# Side-chain changes in a nanobody facing a Wolbachia RelE/ParE toxin

The surface this nanobody covers runs from a helix carrying both hydrophobic and acidic side chains across to a neighboring strand and its loops. It belongs to a RelE/ParE family toxin from a Wolbachia type II toxin-antitoxin system.

Target: MKKSGEKSYLVRCDRRVLKKHIPALPARIRPIIVDFIDNDLAIDPLSAGKKLHGEFEGYRRAGINTYRIIYSVDTAERTVDVVSAKHRQGVYKQSLKKTKKR

Starting nanobody: QVQLQESGGGLVQPGGSLRLSCAASGRISSNDLMSWFRQAPGKEREFVATAYGSGTRTFYADSVQGRFTVSRDNAKNTVYLQMNSLKPEDTAVYYCAIERAGSDYSAVTYWGQGTQVTVSS

Predicted structure:
């Protein structure tokens, strides 16, 4: 359940997320994704998405419709770094490249 | 496959309230958007409100913000739209929708049959 009114994390977005991923979202979905990033991730990022494992250790994934938000949480520094916010097909391609350690 | 059953529409005076319900059958994922849309005569269907993240997260169209509340009863797998301070411009057929990803990565929407809301003095 979303905690009302308490933002305890500083949310930061990768430049690609701000300049490429978010602008490419459909107009119907974009405000929902932005609201999730600005609010749900700032309030309770640990419950907002699921841990990823293996080569993606340290990241979490949240799903909204066909879109995925990939982020990491530093609980000691109270920061969230959003590294992807795009269609799940494109997220799979990006995740594969990061997984294979190019 | 998801089936949707809507109820609660009717005739109400300006300033009145109505509560719409939408019972969903089948499996519902936390990734699904459980949404309300409406279509007034001669206009395109428009977004009203959505609940997502297992119903704990919400988002509203500007025209209904502060007047309408979407909520979910998880035990009944039912989504509600509480409509307060109703105005004649809220007159429309209201549709419940589930928006989800299909197996081919395309968006798939399941629609209810619609329920008429009429706000008239």
């Amino acid at each position: 359940m979303k905690k009302s009114g308490e933002k305890s994390y500083l949310v930061r977005c990768d430049r690609r997320v701000l300049k490429k991923h978010i602008p490419a979202l459909p107009a119907r979905i974009r405000p929902i994704i932005v609201d999730f990033i600005d609010n749900d991730l700032a309030i309770d990022p640990l419950s907002a998405g699921k841990k990823l494992h293996g080569e993606f250790e340290g990241y979490r994934r949240a799903g909204i419709n066909t879109y995925r938000i990939i982020y990491s949480v530093d609980t000691a520094e109270r920061t969230v770094d959003v590294v992807s916010a795009k269609h799940r097909q494109g997220v799979y391609k990006q995740s594969l490249k990061k997984t294979k350690k190019r | 496959q998801v089936q949707l059953q809507e109820s609660g529409g009717g005739l109400v005076q300006p300033g009145g309230s109505l509560r719409l319900s939408c019972a969903a059958s089948g499996r519902i994922s936390s990734n699904d958007l459980m949404s309300w849309f409406r279509q007034a005569p001669g206009k395109e269907r428009e977004f009203v409100a959505t609940a997502y993240g297992s119903g704990t997260r919400t988002f509203y169209a500007d025209s209904v913000q502060g007047r309408f509340t979407v909520s979910r009863d998880n035990a009944k797998n039912t989504v509600y739209l509480q409509m307060n301070s109703l105005k004649p411009e809220d007159t429309a057929v209201y549709y419940c929708a589930i928006e989800r990803a299909g197996s081919d990565y395309s968006a798939v929407t399941y629609w209810g049959q619609g329920t008429q809301v009429t706000v008239s003095s």

All structures and binding effects here are computational predictions, and only experiments could confirm them. Numbering is sequential along each chain, not Kabat or IMGT. Changes are always in the nanobody, and each round is compared with the parent, the best design up to that point.

At the start, CDR2 lies on the target's helix around I32, CDR1 meets target G63 and N65, and CDR3 reaches target R28, T66 and R88.

## Round 1: T56S+R100K+G102I

This combination underperforms the starting design in silico. In the parent, CDR2's T56 has no lasting contact, while CDR3's R100 and G102 only graze target N65 and R88, respectively. The variant cannot be placed reliably, and those sparse contacts don't explain why.

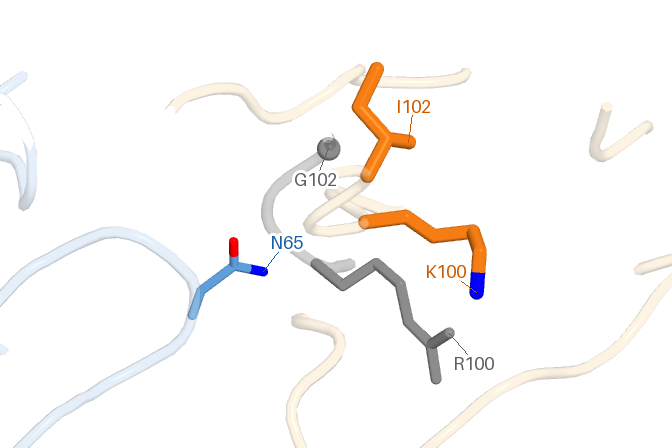
R100K and G102I near target N65, with old side chains in gray, new ones in orange and target residues in blue. Here and below, any dashes link polar atoms that lie close in one sampled model; the discussion ignores those that don't recur across predictions.

## Round 2: Y52F+T56L+Y105I

The variant outperforms the parent in silico by a wide margin and replaces it. In CDR2, Y52 packed against target I32 and I64. F52 keeps these and adds F36, plausibly because a ring without a hydroxyl suits that hydrophobic patch. Position 56 still has no stable partner. In CDR3, Y105 lay against target R88 and Q89 with a backbone hydrogen bond to H87, whereas I105 only brushes R88.

The nanobody also shifts: its L33 moves from target N65 to I32 and I64, its R57 moves from F36 to D35, and its N31 loses a backbone bond with N65. This round alone cannot divide the credit among the changes.

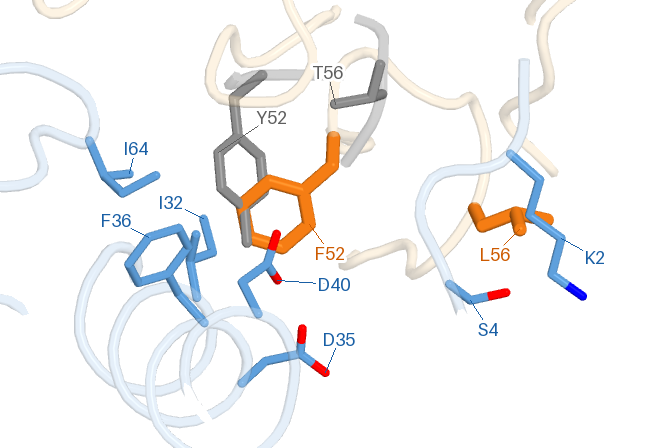
Y52F and T56L, with target residues including I32, F36 and I64.

## Round 3: S35G

S35G is computed to be strongly unfavorable. The CDR1 serine hardly reaches target R28, and glycine has no regular contact. Yet the pose moves, pulling nanobody L33 off target I32 and I64 and nanobody F52 off F36. The serine may support the nanobody's own structure, which a flexible glycine would do less well.

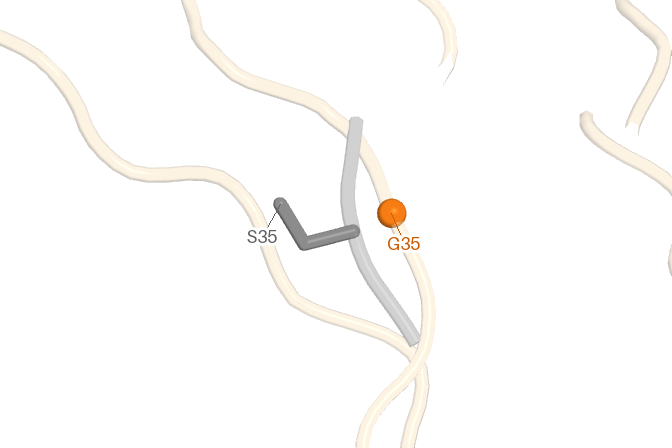
S35G, with the old binder overlaid on the new pose and no target residue near enough to draw.

## Round 4: S30R+R57M+I105N

Together these underperform badly in silico, leaving no dependable pose. S30 in CDR1 had no persistent contact and I105 very little, but R57 formed salt bridges with target D35 and D40 and rested against N39. Neutral methionine cannot pair with those carboxylates, making it a likely culprit, though it is not tested alone.

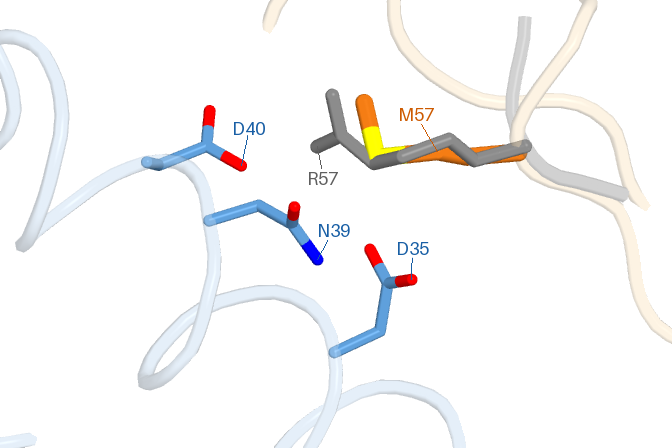
R57M overlaid on the parent's pose, beside target D35, N39 and D40.

## Round 5: F52Y

Restoring the tyrosine is computed to be unfavorable. F52 contacts target I32, F36 and I64, while Y52 retains only F36. The added hydroxyl seems to hinder the ring from settling against the isoleucines, which suggests that Y52F contributed to the gain in round 2.

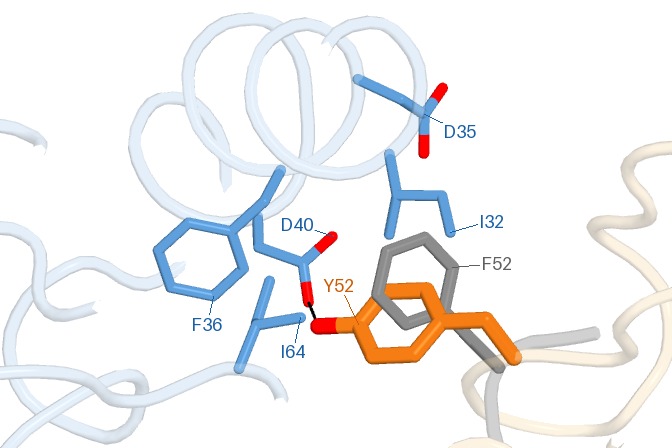
F52Y among target I32, D35, F36, D40 and I64.

## Round 6: T50Y+A101Y+I105N

This set is computed to be highly unfavorable, and its placement is uncertain. In the parent, CDR2's T50 sits against target I32, and CDR3's A101 fits against G63 and I64 while its backbone bonds to R68. Tyrosines could crowd these close-fitting sites, although replacing I105, which just touches R88, may also matter.

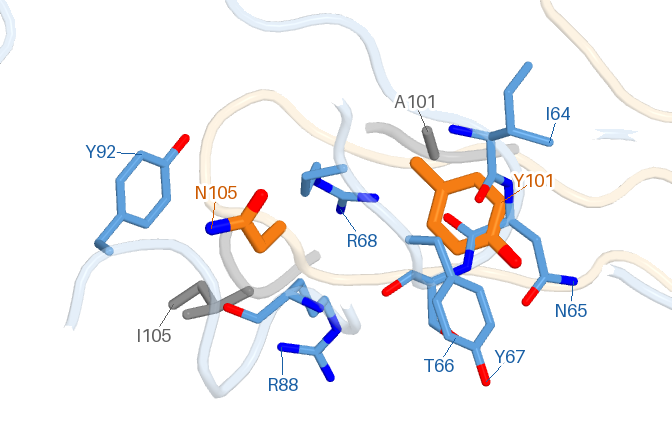
A101Y and I105N overlaid on the parent's pose, near target I64, R68 and R88.

## Round 7: R57H+E99Q+D104M

The result underperforms the parent severely in silico. Every replaced residue made a salt bridge: R57 with target D35 and D40, E99 with R28, and D104 with R61. E99 also hydrogen-bonded to target N65, and D104 to R88 and Y92. The replacements are largely neutral, so lost charge pairing is a reasonable inference, but no reliable pose emerges to check it against.

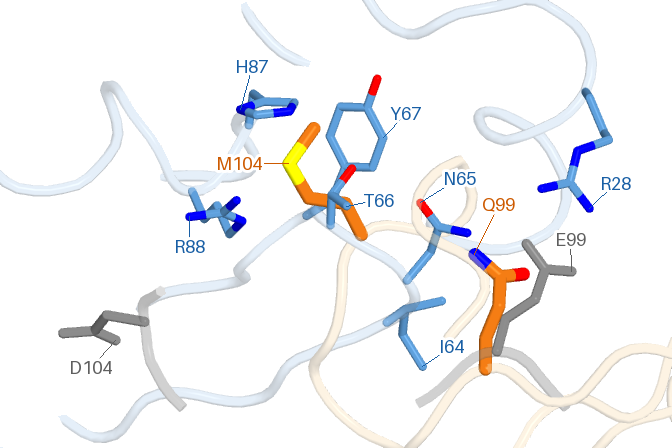
D104M and E99Q overlaid on the parent's pose, with target R28, N65 and R88.

## Round 8: F59N

On its own, F59N is computed to be very unfavorable. This CDR2 ring covers P31, I32 and D35 on the target helix. Asparagine keeps P31 and finds a hydrogen bond to the backbone of target R28, but the nanobody slides, with L33 leaving the target isoleucines and F52 leaving F36. New bonds between nanobody N31 and target N65 apparently cannot make up for the lost hydrophobic cover.

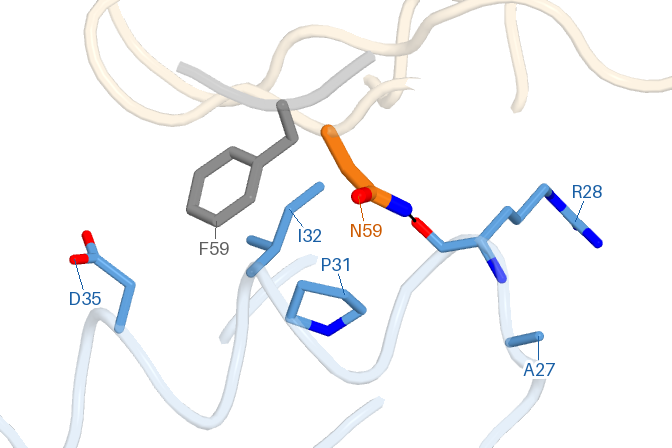
F59N beside target R28, P31, I32 and D35.

## Round 9: S30T+R57K+D104H

In silico, this variant greatly underperforms the parent. Position 30 stays out of steady contact. K57 preserves the salt bridges to target D35 and D40 but loses arginine's packing on D35 and N39. H104 keeps the backbone bond to target R88 while giving up R61 and Y92. The pose shifts too, costing nanobody E99 its bond to N65. Keeping a positive charge at 57 is therefore not enough here, though the damage could come from 104.

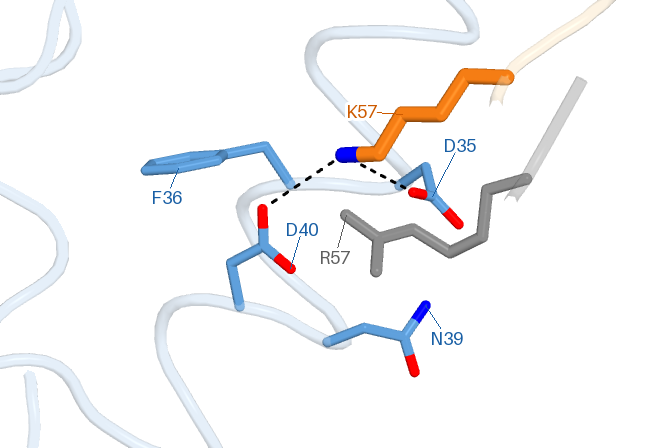
R57K facing target D35, F36, N39 and D40.

## Round 10: F52R

F52R outperforms the parent in silico and is carried forward. It trades the ring's packing on target I32, F36 and I64 for salt bridges with D35 and D40, joining nanobody R57 at the acidic part of the helix.

The pose adjusts, and CDR3 gains backbone-to-backbone hydrogen bonds: R100 with target N65, G102 with G63, and S103 with A48. Some packing is lost, including nanobody L33 on I64 and A101 on G63. Position 52 can apparently use either the hydrophobic patch or the adjacent acids, and the charged option may win partly because it lets CDR3 lie along the target's backbone.

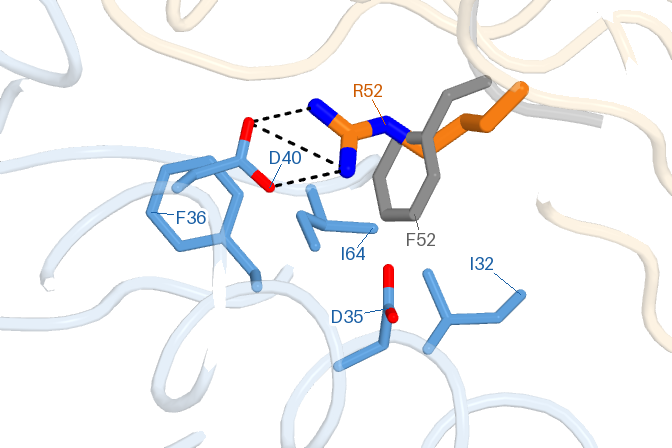
F52R with target I32, D35, F36, D40 and I64.

## Round 11: E99W+G102S+I105D

These CDR3 changes are computed to be heavily unfavorable, with no trustworthy pose. Tryptophan cannot reproduce E99's salt bridge to target R28, and serine adds a side chain where G102 bonds with G63. In this parent, I105 lies against target R61 and R68, with a backbone bond to R68. An aspartate might seem a good match for those arginines, but it lacks isoleucine's nonpolar bulk. The individual effects can't be separated.

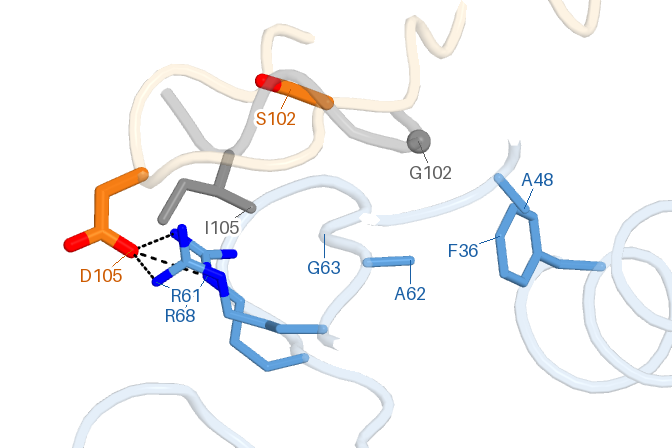
I105D and G102S near target R61, G63 and R68.

## Round 12: L33V

Shortening this CDR1 side chain underperforms in silico. Valine still contacts target I32, as leucine did, and nanobody T50 and R57 even gain packing on the helix. However, the backbone bond from nanobody R100 to target N65 disappears. The longer leucine may help position CDR3, although the local contacts don't show how.

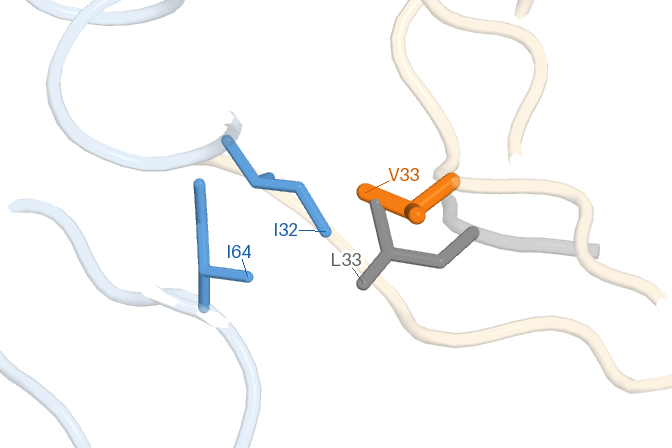
L33V next to target I32 and I64.

## Round 13: R100K+G102I+I105Y

The combination is computed to be unfavorable. K100 only skims target N65, where R100 had a backbone bond, and I102 loses glycine's bond to G63. Y105 leaves target R61 and R68 for R88 and Y92. As the pose moves, nanobody S103 also lets go of the target's A48–K50 loop. CDR3 seems to have lost its alignment, despite added packing elsewhere, such as nanobody R52 on F36.

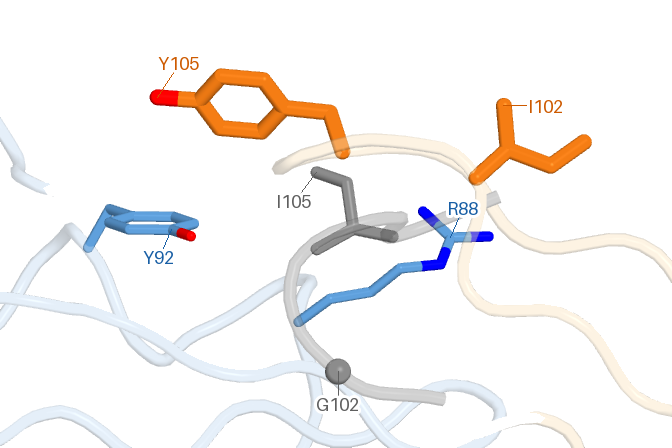
I105Y and G102I with target R88 and Y92, the old binder overlaid on the new pose.

## Round 14: R52I+S103Y+S106G

This variant underperforms by a large margin in silico and cannot be positioned with confidence. Isoleucine removes the charge that R52 offered target D35 and D40. Tyrosine adds bulk where S103 bonded to A48 and nestled against G49 and K50. Either could be responsible, and although CDR3's S106 had only a glancing contact with target N65, glycine there might loosen the loop.

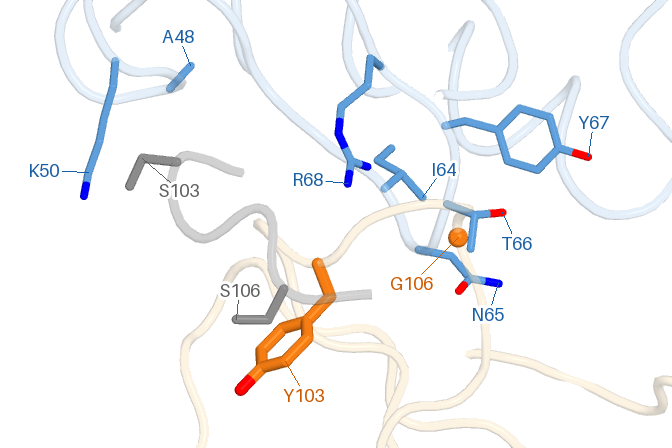
S103Y and S106G overlaid on the parent's pose, near target A48, K50 and N65.

## Round 15: G102I

Alone, G102I is computed to be strongly unfavorable. The backbone bond with target G63 goes, and isoleucine finds no lasting partner. The pose shifts, and nanobody R100 and S103 lose their backbone bonds to N65 and A48. Glycine probably permits a close approach or a backbone shape that a branched side chain prevents. That fits rounds 1 and 13, although the smaller penalty in round 13 shows that context matters.

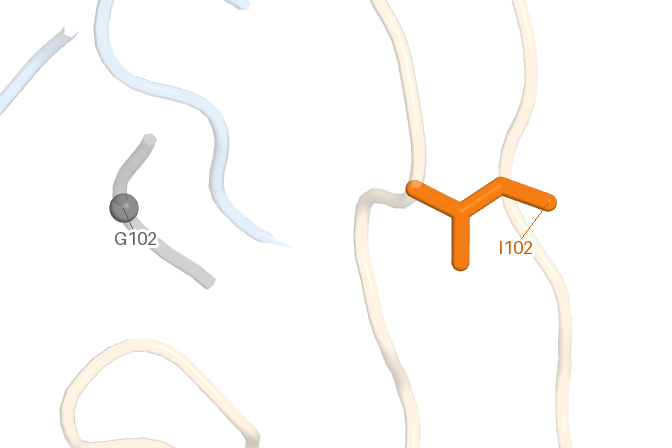
G102I, with the old binder overlaid on the new pose and no target residue within drawing range.

## Round 16: R57Y

R57Y underperforms sharply in silico. Arginine's salt bridges to target D35 and D40 give way to a faint tyrosine contact with D35. Nanobody R52 is still present, so this isolated change suggests that the acidic patch is best served by arginines at both positions.

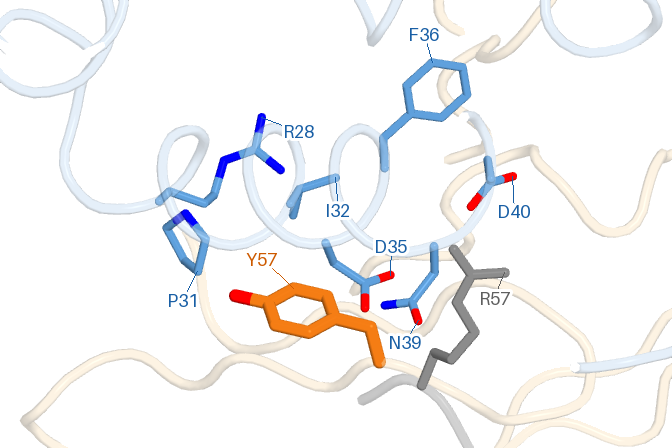
R57Y beside the target helix, including D35, N39 and D40.

## Round 17: R52Y+I105N+S106D

The computed effect is very unfavorable. Y52 rests on target I32 instead of pairing with D35 and D40. N105 gives up R61 and R68 for a marginal contact with R88, and D106 loses serine's light touch on N65. The nanobody shifts, and CDR3's backbone bonds to target N65, G63 and A48 vanish, undoing the features gained in round 10.

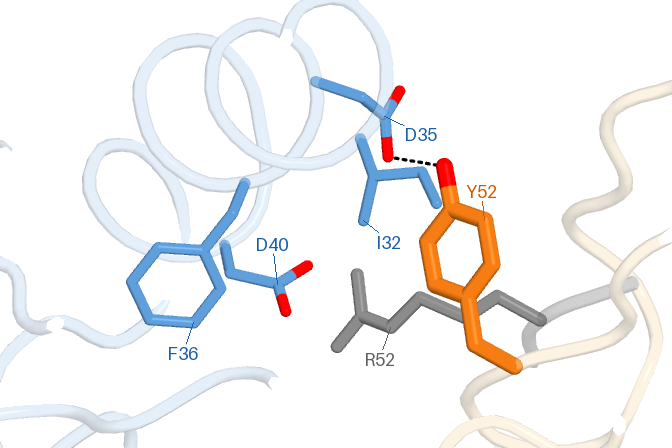
R52Y with target I32, D35, F36 and D40.

## Round 18: R52Y+I105N+S106E

This version also underperforms the parent in silico, though less severely. Y52 contacts target I64 in place of the aspartates, N105 again only grazes R88, and the same CDR3 backbone bonds are lost. Here, however, nanobody L33 gains I64, and A101 gains G63 and a backbone bond to R68, which may soften the loss. Only position 106 differs from round 17, but neither acid holds a target contact, so glutamate's advantage is presumably indirect.

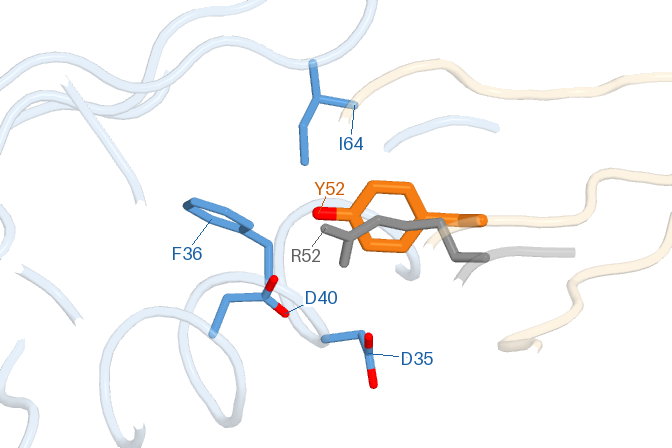
R52Y with target D35, F36, D40 and I64.

## What the predictions favor on this target

The best design is the round 10 variant, Y52R+T56L+Y105I relative to the start. It far outperforms the starting nanobody in silico, and its interface is predicted with confidence.

Final nanobody: QVQLQESGGGLVQPGGSLRLSCAASGRISSNDLMSWFRQAPGKEREFVATARGSGLRTFYADSVQGRFTVSRDNAKNTVYLQMNSLKPEDTAVYYCAIERAGSDISAVTYWGQGTQVTVSS

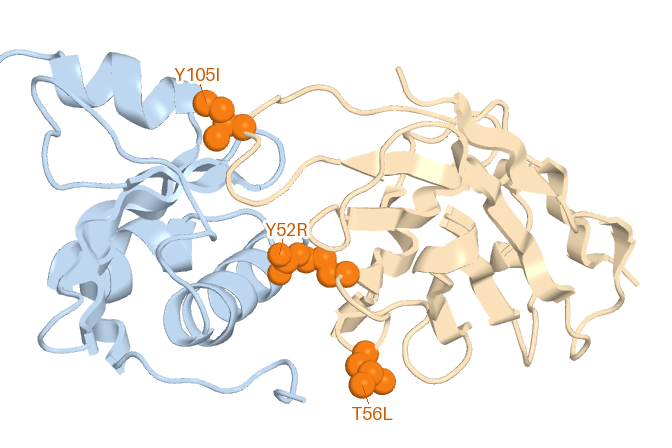
The final complex, with the target in pale blue, the nanobody in pale orange and side chains that differ from the start as orange spheres.

On the target helix, the predictions favor positive charge beside hydrophobic cover. Nanobody R52 and R57 pair with target D35 and D40, F59 covers P31 and I32, and L33 also meets I32. Single changes support each of these choices. Target R28 is met by nanobody E99 and the framework rings F37 and F47, none of which is tested alone.

Along the target's strand and loops, the models favor a close-fitting CDR3 whose backbone bonds to N65, G63 and A48. Glycine at 102 has the clearest support. The small A101 and S103, and the nonpolar I105 against target R61 and R68, are changed only in combinations, so their roles are less certain. L56 has no demonstrated role.

The predictions argue against removing the charge at 52 or 57, putting a small polar residue at 59, shortening L33 or adding branched bulk at 102. They also disfavor glycine at 35, where a serine that hardly meets the target still appears to help hold the pose.